The target is the biotin carboxyl carrier protein subunit of bacterial acetyl-CoA carboxylase.

Target sequence: MADIEVETEVTGNVWKVLCQVGDRVETEQELVILESMKMEIPVEAPQAGTVKALNVSEGDAVDEGQIILVLED

Starting minibinder sequence: PPSRRGRRRRRRERRREKLARMIFENMVRHGLIAGVRSPAELEAALEAQAPEFSEQELEDYRRAFRRFGDELLALAAEYRASQ

This is the structural model for those sequences.
């Protein structure tokens, strides 16, 4: 069982959070939607797992490479 | 059997391509990438759009260009070839 840190790929703001701690998620499932560059950019699960921690809320600013949630598999 | 490192690498590559394509499509929608053949032309296109974009949005595009510029220029070339 390993923790999987999910990073943002761009700087932006959190527009929607689509999961919560305890949710089972699948590879490529949309977890958070960012607003950046006048576009909506989903942050996807890099692999299947259960959400262990969620470090952002709607409206938060995020930087590229920021760890915004942790999955455990 | 394929290694875990190899599988993670392939997933990252697919995700990178998907994100670059999303960014490219958005740039086409805003008229930013049509005719762009170089990083300098991309920067000029952003500056021409300054009244439409906030300073933060322009900065976010500049960061994306640093990370995905080669992919975006390749997609632009494919787009022009398809016209």
């Amino acid at each position: 069982m390993a923790d999987i840190e999910v990073e943002t790929e761009v700087t932006g703001n959190v527009w929607k959070v689509l999961c919560q701690v305890g949710d089972r998620v699948e590879t490529e499932q949309e977890l958070v939607i960012l607003e950046s560059m006048k576009m909506e950019i989903p942050v996807e699960a890099p692999q299947a797992g259960t959400v262990k921690a969620l470090n952002v809320s709607e409206g938060d600013a995020v930087d590229e490479g920021q760890i915004i949630l942790v999955l455990e598999d | 059997p394929p290694s875990r490192r190899g599988r993670r690498r392939r997933r990252r590559e697919r995700r990178r391509e998907k994100l670059a394509r999303m960014i490219f499509e958005n740039m086409v929608r805003h008229g930013l990438i049509a005719g762009v053949r170089s990083p300098a032309e991309l920067e000029a296109a952003l500056e021409a759009q300054a009244p439409e974009f906030s300073e933060q949005e322009l900065e976010d595009y500049r960061r994306a260009f640093r990370r995905f510029g080669d992919e975006l220029l390749a997609l632009a070339a494919e787009y022009r070839a398809s016209q």

Nothing here is measured in an assay: the structures and all effects on binding are a model's predictions.

## Mutant 1: L19K

In the binder's first helix, L19 rests against target E9. Would you expect L19K to loosen the binder's hold?

Yes, the predicted hold loosens, and the starting design remains the baseline. The lysine reaches target I41 and hydrogen-bonds to the P42 backbone, while binder R15 loses its own bond to P42 and its packing and salt bridge with E9. The new positive charge probably displaces this arginine, one helical turn away.

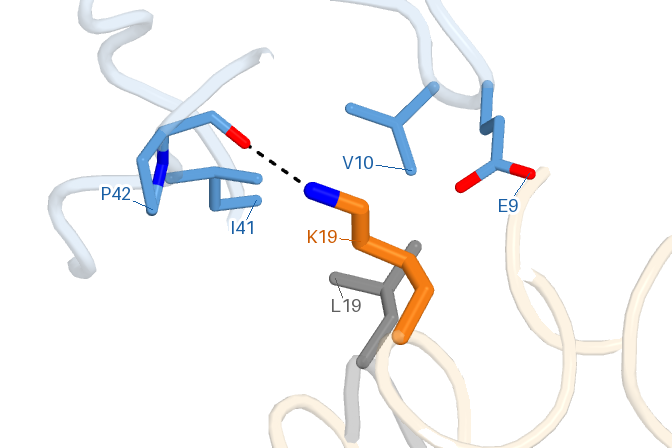
L19K near target E9, V10, I41 and P42, with the old side chain gray, the new one orange and target residues blue. Here and below, any dashes link polar atoms that lie close in one sampled model; some don't hold up in repeat predictions, and the text doesn't count them.

## Mutant 2: E57K

E57, in the binder's third helix, lies against target K38 and forms a salt bridge with it. Does E57K make the binder stick better?

No, predicted binding gets worse. K57 still touches K38, but the salt bridge is gone, binder F53 leaves K38, and binder Y61 loses its hydrogen bond to the target M37 backbone. Repulsion between the lysines may unsettle this patch.

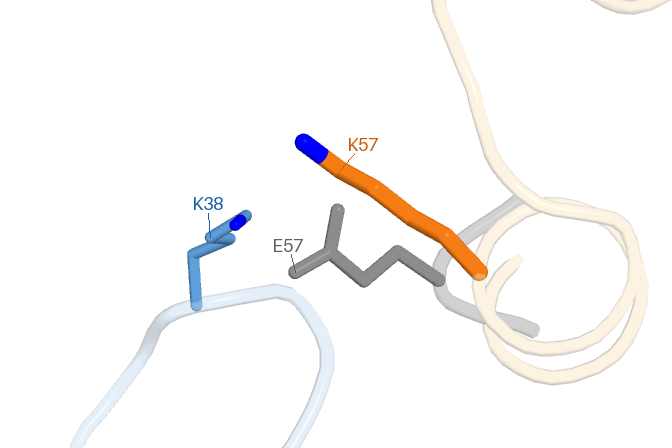
E57K beside target K38.

## Mutant 3: E57Q

Can E57Q, which replaces the same partner of target K38 with a neutral amide, be regarded as beneficial?

No, it is predicted to matter little, and the baseline keeps E57. Glutamine stays against K38 without a salt bridge. The bridge therefore seems dispensable, which suggests that E57K suffers mainly from its added positive charge.

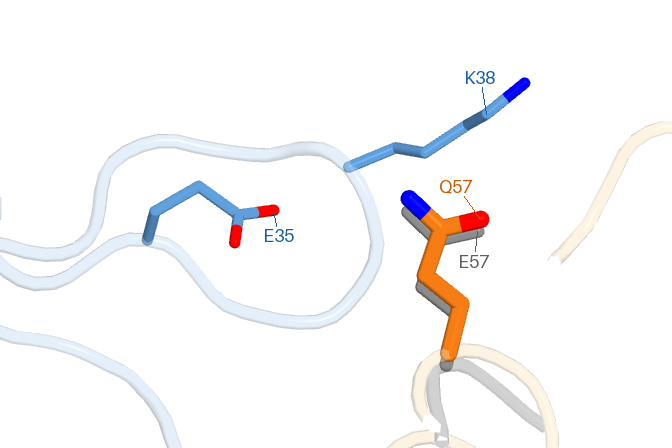
E57Q with target E35 and K38.

## Mutant 4: M22V

M22, in the binder's first helix, nestles against target M39. How does predicted affinity change with M22V?

It falls sharply. The mutant cannot be placed reliably on the target, so its contacts are unknown. Valine is short, branches close to the backbone and is less suited to helices, so it may both fall short of M39 and weaken the helix.

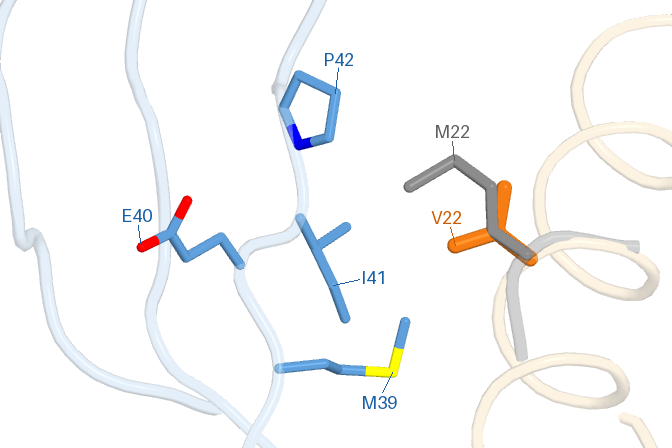
The site of M22V, with target M39, E40, I41 and P42.

## Mutant 5: R15W

From the binder's first helix, R15 packs against target E9 and E44, forms salt bridges with both, and hydrogen-bonds to the P42 backbone. Would you expect R15W to weaken the grip?

Yes, the modelled grip is far weaker. Tryptophan still touches both glutamates but makes none of those polar links, and a new salt bridge from binder R67 to target E9 does not compensate. Bulk alone appears insufficient at this acidic patch.

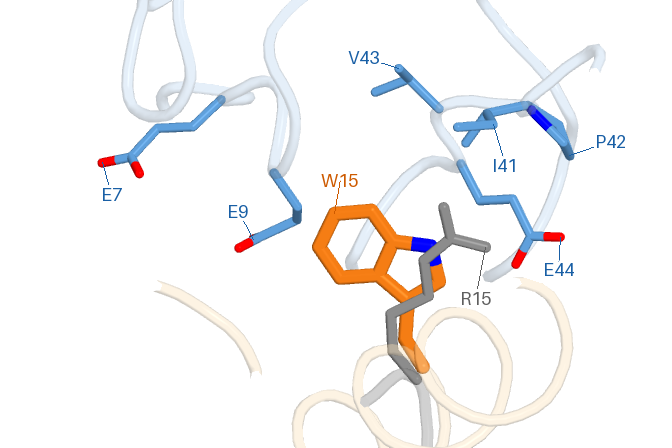
R15W among target residues including E9, P42 and E44.

## Mutant 6: M22F

M22F puts an aromatic ring where the binder's methionine meets target M39. Does it improve binding?

No, computed binding worsens. The ring spreads across target M39, E40, I41 and P42, and binder R67 gains a salt bridge to E9. However, binder R15 loses its packing against E9 and E44 and its bond to P42. The rigid ring may shift the helix enough to spoil the arginine's fit.

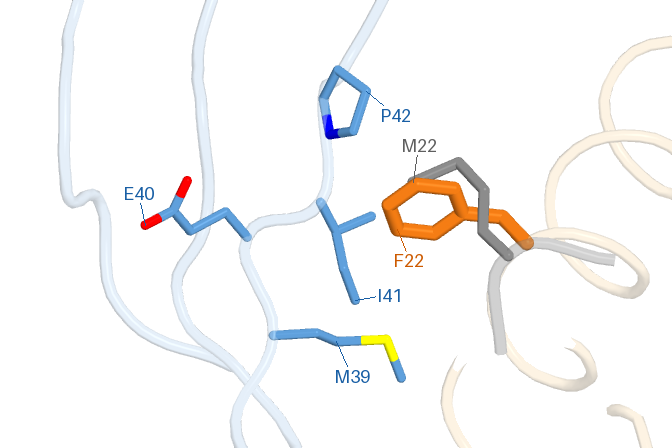
M22F beside target M39, E40, I41 and P42.

## Mutant 7: L19F

Is L19F, which enlarges the binder side chain resting on target E9, good for engagement?

No, it is predicted to be highly detrimental. Phenylalanine touches target V10 and I41 as well as E9, and binder R67 again pairs with E9. But binder R15 loses its hold on E9 and its bond to P42, as with L19K. Both replacements seem to gain contacts at the arginine's expense.

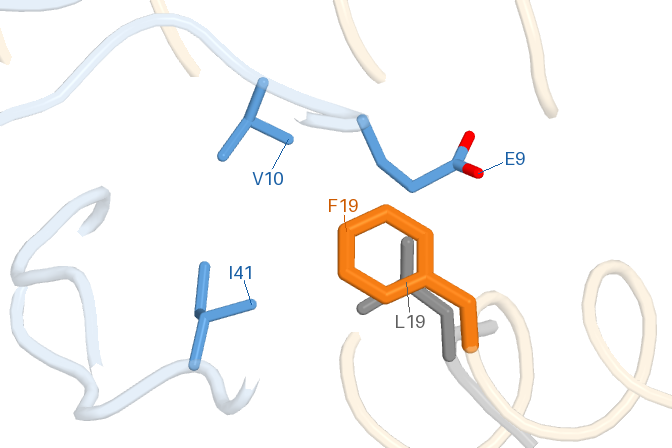
L19F with target E9, V10 and I41.

## Mutant 8: H30D

Farther along the binder's first helix, H30 leans on target K38. What does H30D do to predicted affinity?

Predicted affinity falls. Despite its complementary charge, aspartate makes no lasting contact with the target, and the salt bridge between binder E57 and K38 disappears. It is probably too short to replace the surface that the histidine ring offers the lysine.

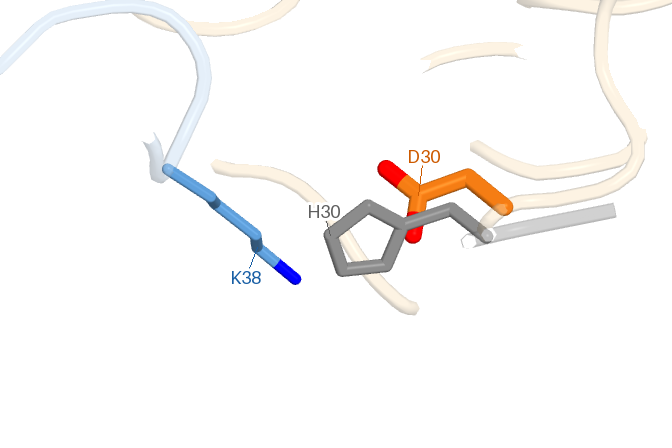
H30D near target K38.

## Mutant 9: Y61F

Y61, in the binder's third helix, presses against target M37 and hydrogen-bonds to its backbone. Would you expect Y61F to loosen the hold?

No, the predicted hold tightens greatly, and this mutant becomes the baseline. The ring stays on M37 without the hydrogen bond. Elsewhere, binder D60 gains a hydrogen bond to target T11, and binder I23 loses touch with M39. Burying the hydroxyl may cost more than its bond returns, making a purely nonpolar ring the better neighbor for methionine.

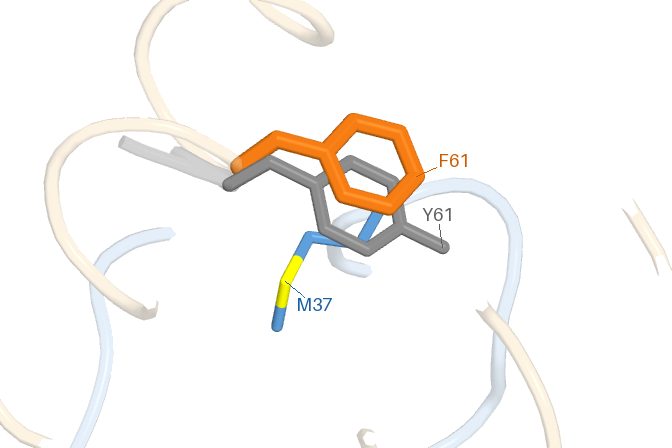
Y61F beside target M37.

## Mutant 10: R15K

R15K keeps the positive charge at the binder position that engages target E9, E44 and the P42 backbone. Does it make the binder stick better?

No, predicted binding is worse than for the new baseline. Lysine retains the packing and salt bridge with E9 but loses E44 and P42. Its single amino group apparently cannot span the partners that arginine's broad guanidinium group reaches.

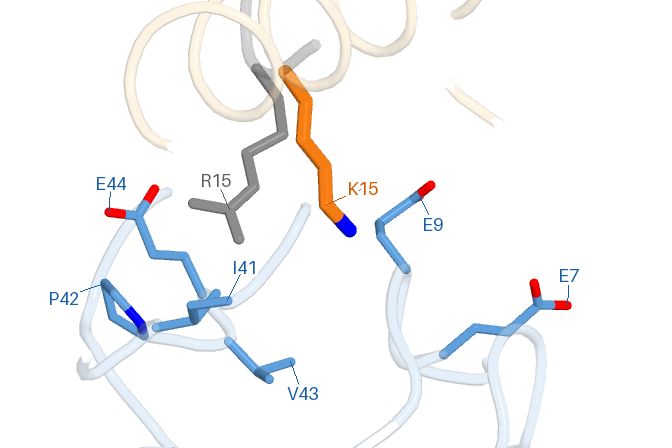
R15K among target residues including E9, P42 and E44.

## Mutant 11: H30T

Can H30T, a small neutral replacement for the binder histidine against target K38, be considered helpful?

No, it is very harmful to modelled binding. Threonine finds no stable contact, and binder D60 loses its hydrogen bond to target T11. Since acidic and neutral replacements both fare poorly, the shared problem is probably loss of the ring's packing against K38.

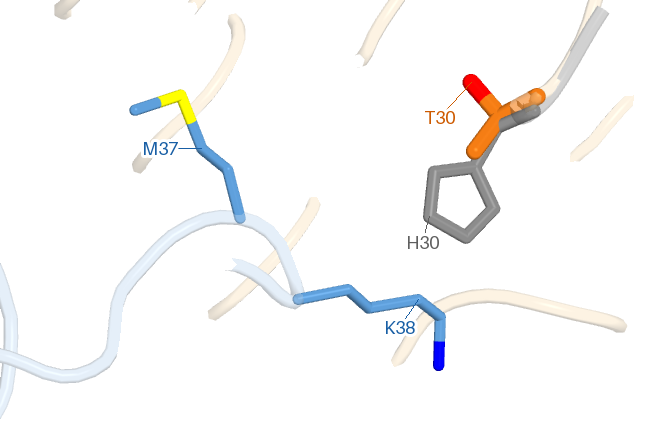
H30T with target M37 and K38.

## Mutant 12: R15V

How does predicted affinity respond to R15V, which puts a small nonpolar residue where the binder meets target E9, P42 and E44?

It drops steeply. Valine makes no sustained contact with the target. Binder R11 now leans on target P46 and binder R67 forms a salt bridge with E9, without making up the loss. Together, the mutations at position 15 suggest that reach, charge and hydrogen-bonding geometry all matter.

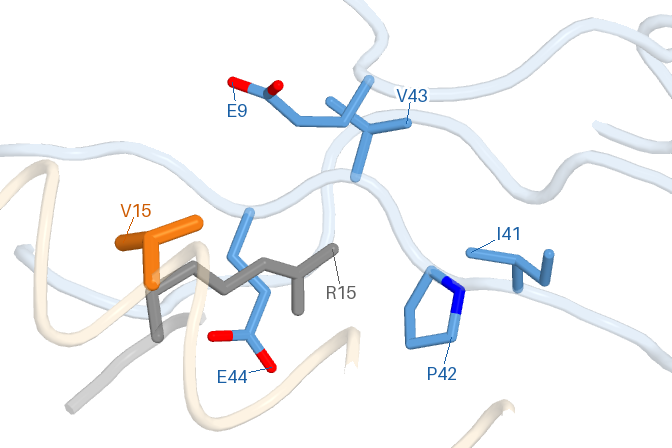
R15V with target E9, I41, P42, V43 and E44.

## Mutant 13: D60E

In the baseline's third helix, D60 touches target T11 and hydrogen-bonds to it. Would you expect D60E to weaken the grip?

No, the computed grip strengthens, and D60E joins Y61F in the baseline. Glutamate lies against target S36 and hydrogen-bonds to the M37 backbone. Binder Q56 also gains a hydrogen bond to target N13, and binder L19 touches I41. The extra methylene likely lets the same acidic group reach the backbone of the M37 loop.

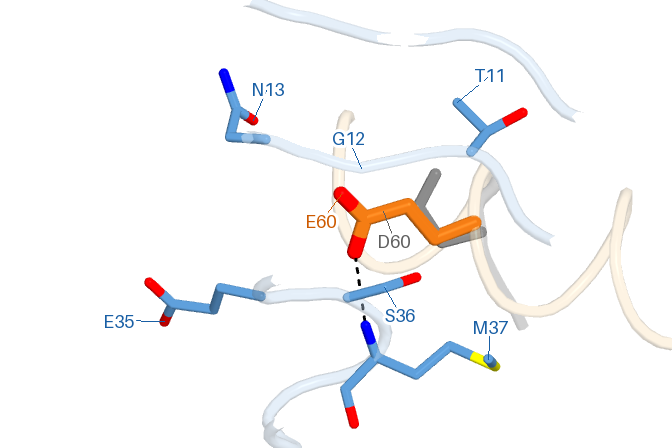
D60E among target residues including T11, N13, S36 and M37.

## Mutant 14: I23V

I23, in the binder's first helix, sits against target M37. Does trimming it with I23V improve binding?

No, predicted binding stays roughly where it is, and the baseline keeps I23. Valine still meets M37, so the missing methyl group seems to matter little. New hydrogen bonds from binder R8 to target Q47 and from binder R67 to the E9 backbone bring no evident benefit.

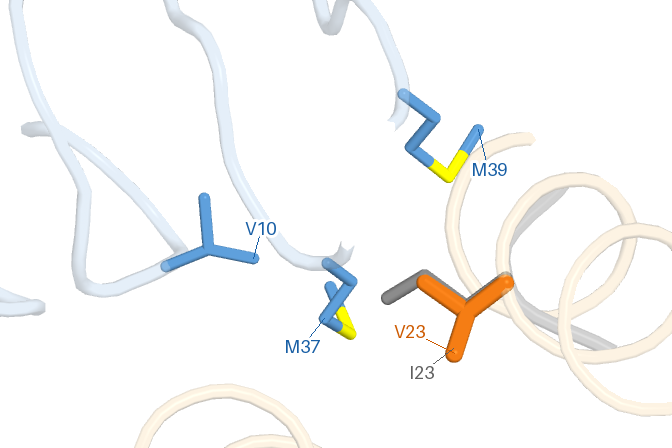
I23V with target V10, M37 and M39.

## Mutant 15: R11S

Early in the binder's first helix, R11 hydrogen-bonds to the backbone of target P46. Is R11S beneficial for engagement?

No, it is predicted to be inconsequential and is not carried forward. Serine also bonds to the P46 backbone, suggesting that this position needs neither arginine's length nor its charge.

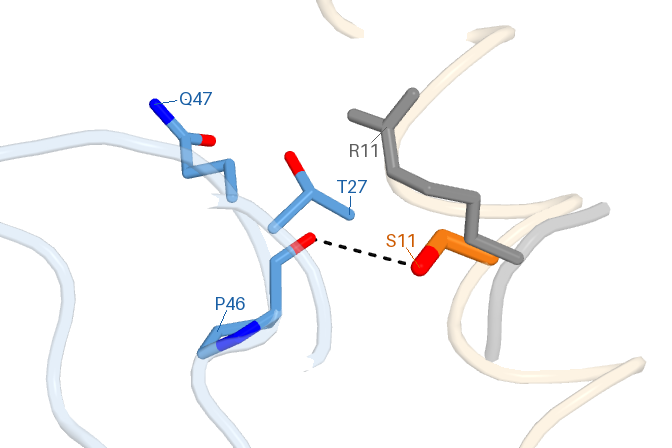
R11S near target T27, P46 and Q47.

## Mutant 16: R11M

What happens to predicted affinity with R11M, which makes the binder side chain bonded to target P46 nonpolar?

It holds steady, and R11 stays in the baseline. Methionine gives up the hydrogen bond and settles against target E28, while binder L19 loses contact with I41. The bond to P46 appears to be optional too.

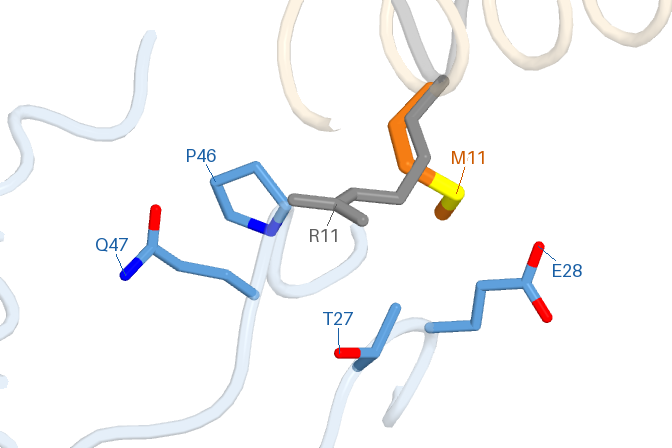
R11M near target T27, E28, P46 and Q47.

## Mutant 17: L42F

L42 lies in the binder's second helix and has no persistent contact with the target. Would you expect L42F to loosen the hold?

No, the predicted hold tightens, and the mutation enters the baseline. Phenylalanine makes no regular target contact either, so the contacts do not explain the gain. Better packing within the binder is one possibility.

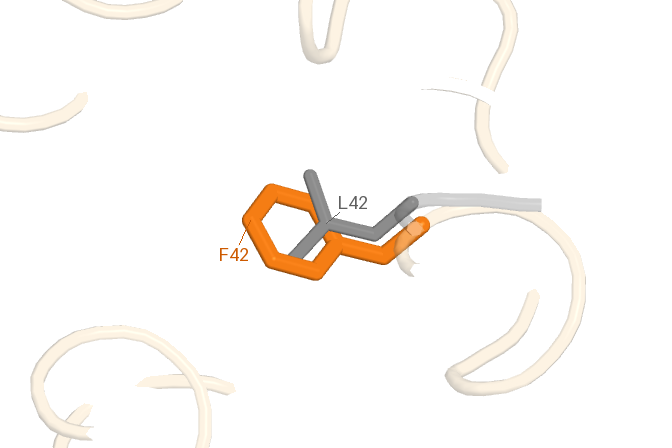
L42F, with no target residue close enough to be drawn.

## The best design

Which design comes out on top?

It carries Y61F, D60E and L42F, and is predicted to bind far better than the starting design.

Final sequence: PPSRRGRRRRRRERRREKLARMIFENMVRHGLIAGVRSPAEFEAALEAQAPEFSEQELEEFRRAFRRFGDELLALAAEYRASQ

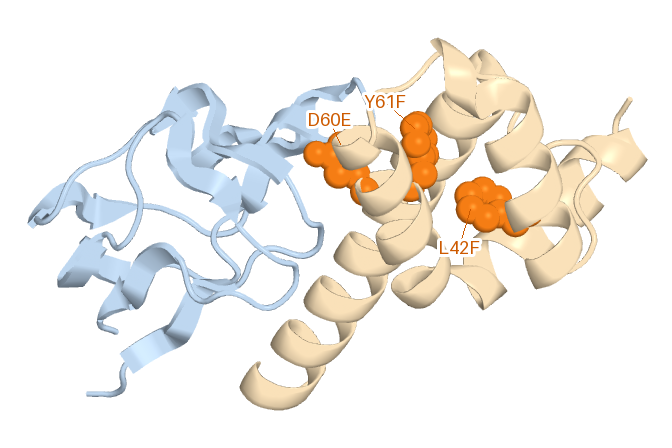
The final complex, with the target pale blue, the binder pale orange and the side chains changed by L42F, D60E and Y61F as orange spheres.

## What the target wants

What do the predictions favor in a binder?

At the target's acidic patch, they favor arginine at binder position 15, spanning E9, E44 and the P42 backbone, with binder K18 also pairing with E44. Nearby, they prefer leucine at 19 against target E9 and methionine at 22 against M39.

Around the target's M37 and K38 loop, they favor a nonpolar phenylalanine at binder position 61, a glutamate at 60 long enough to reach the M37 backbone, and histidine at 30 against K38. Position 57 accepts glutamate or glutamine, 23 accepts isoleucine or valine, and 11 tolerates quite different side chains. Phenylalanine is preferred at 42, away from the interface. In the final model, binder N26 also bonds to the target M37 backbone, Q56 bonds to N13, and R63 pairs with target D63 and E64, though no mutant tests these positions.

The predictions argue against replacing binder R15, even with lysine, and against shortening 22 or 30 or facing target K38 with a positive charge at 57. They also disfavor lysine at 19 and phenylalanine at 19 or 22, which touch more of the target but appear to disturb R15.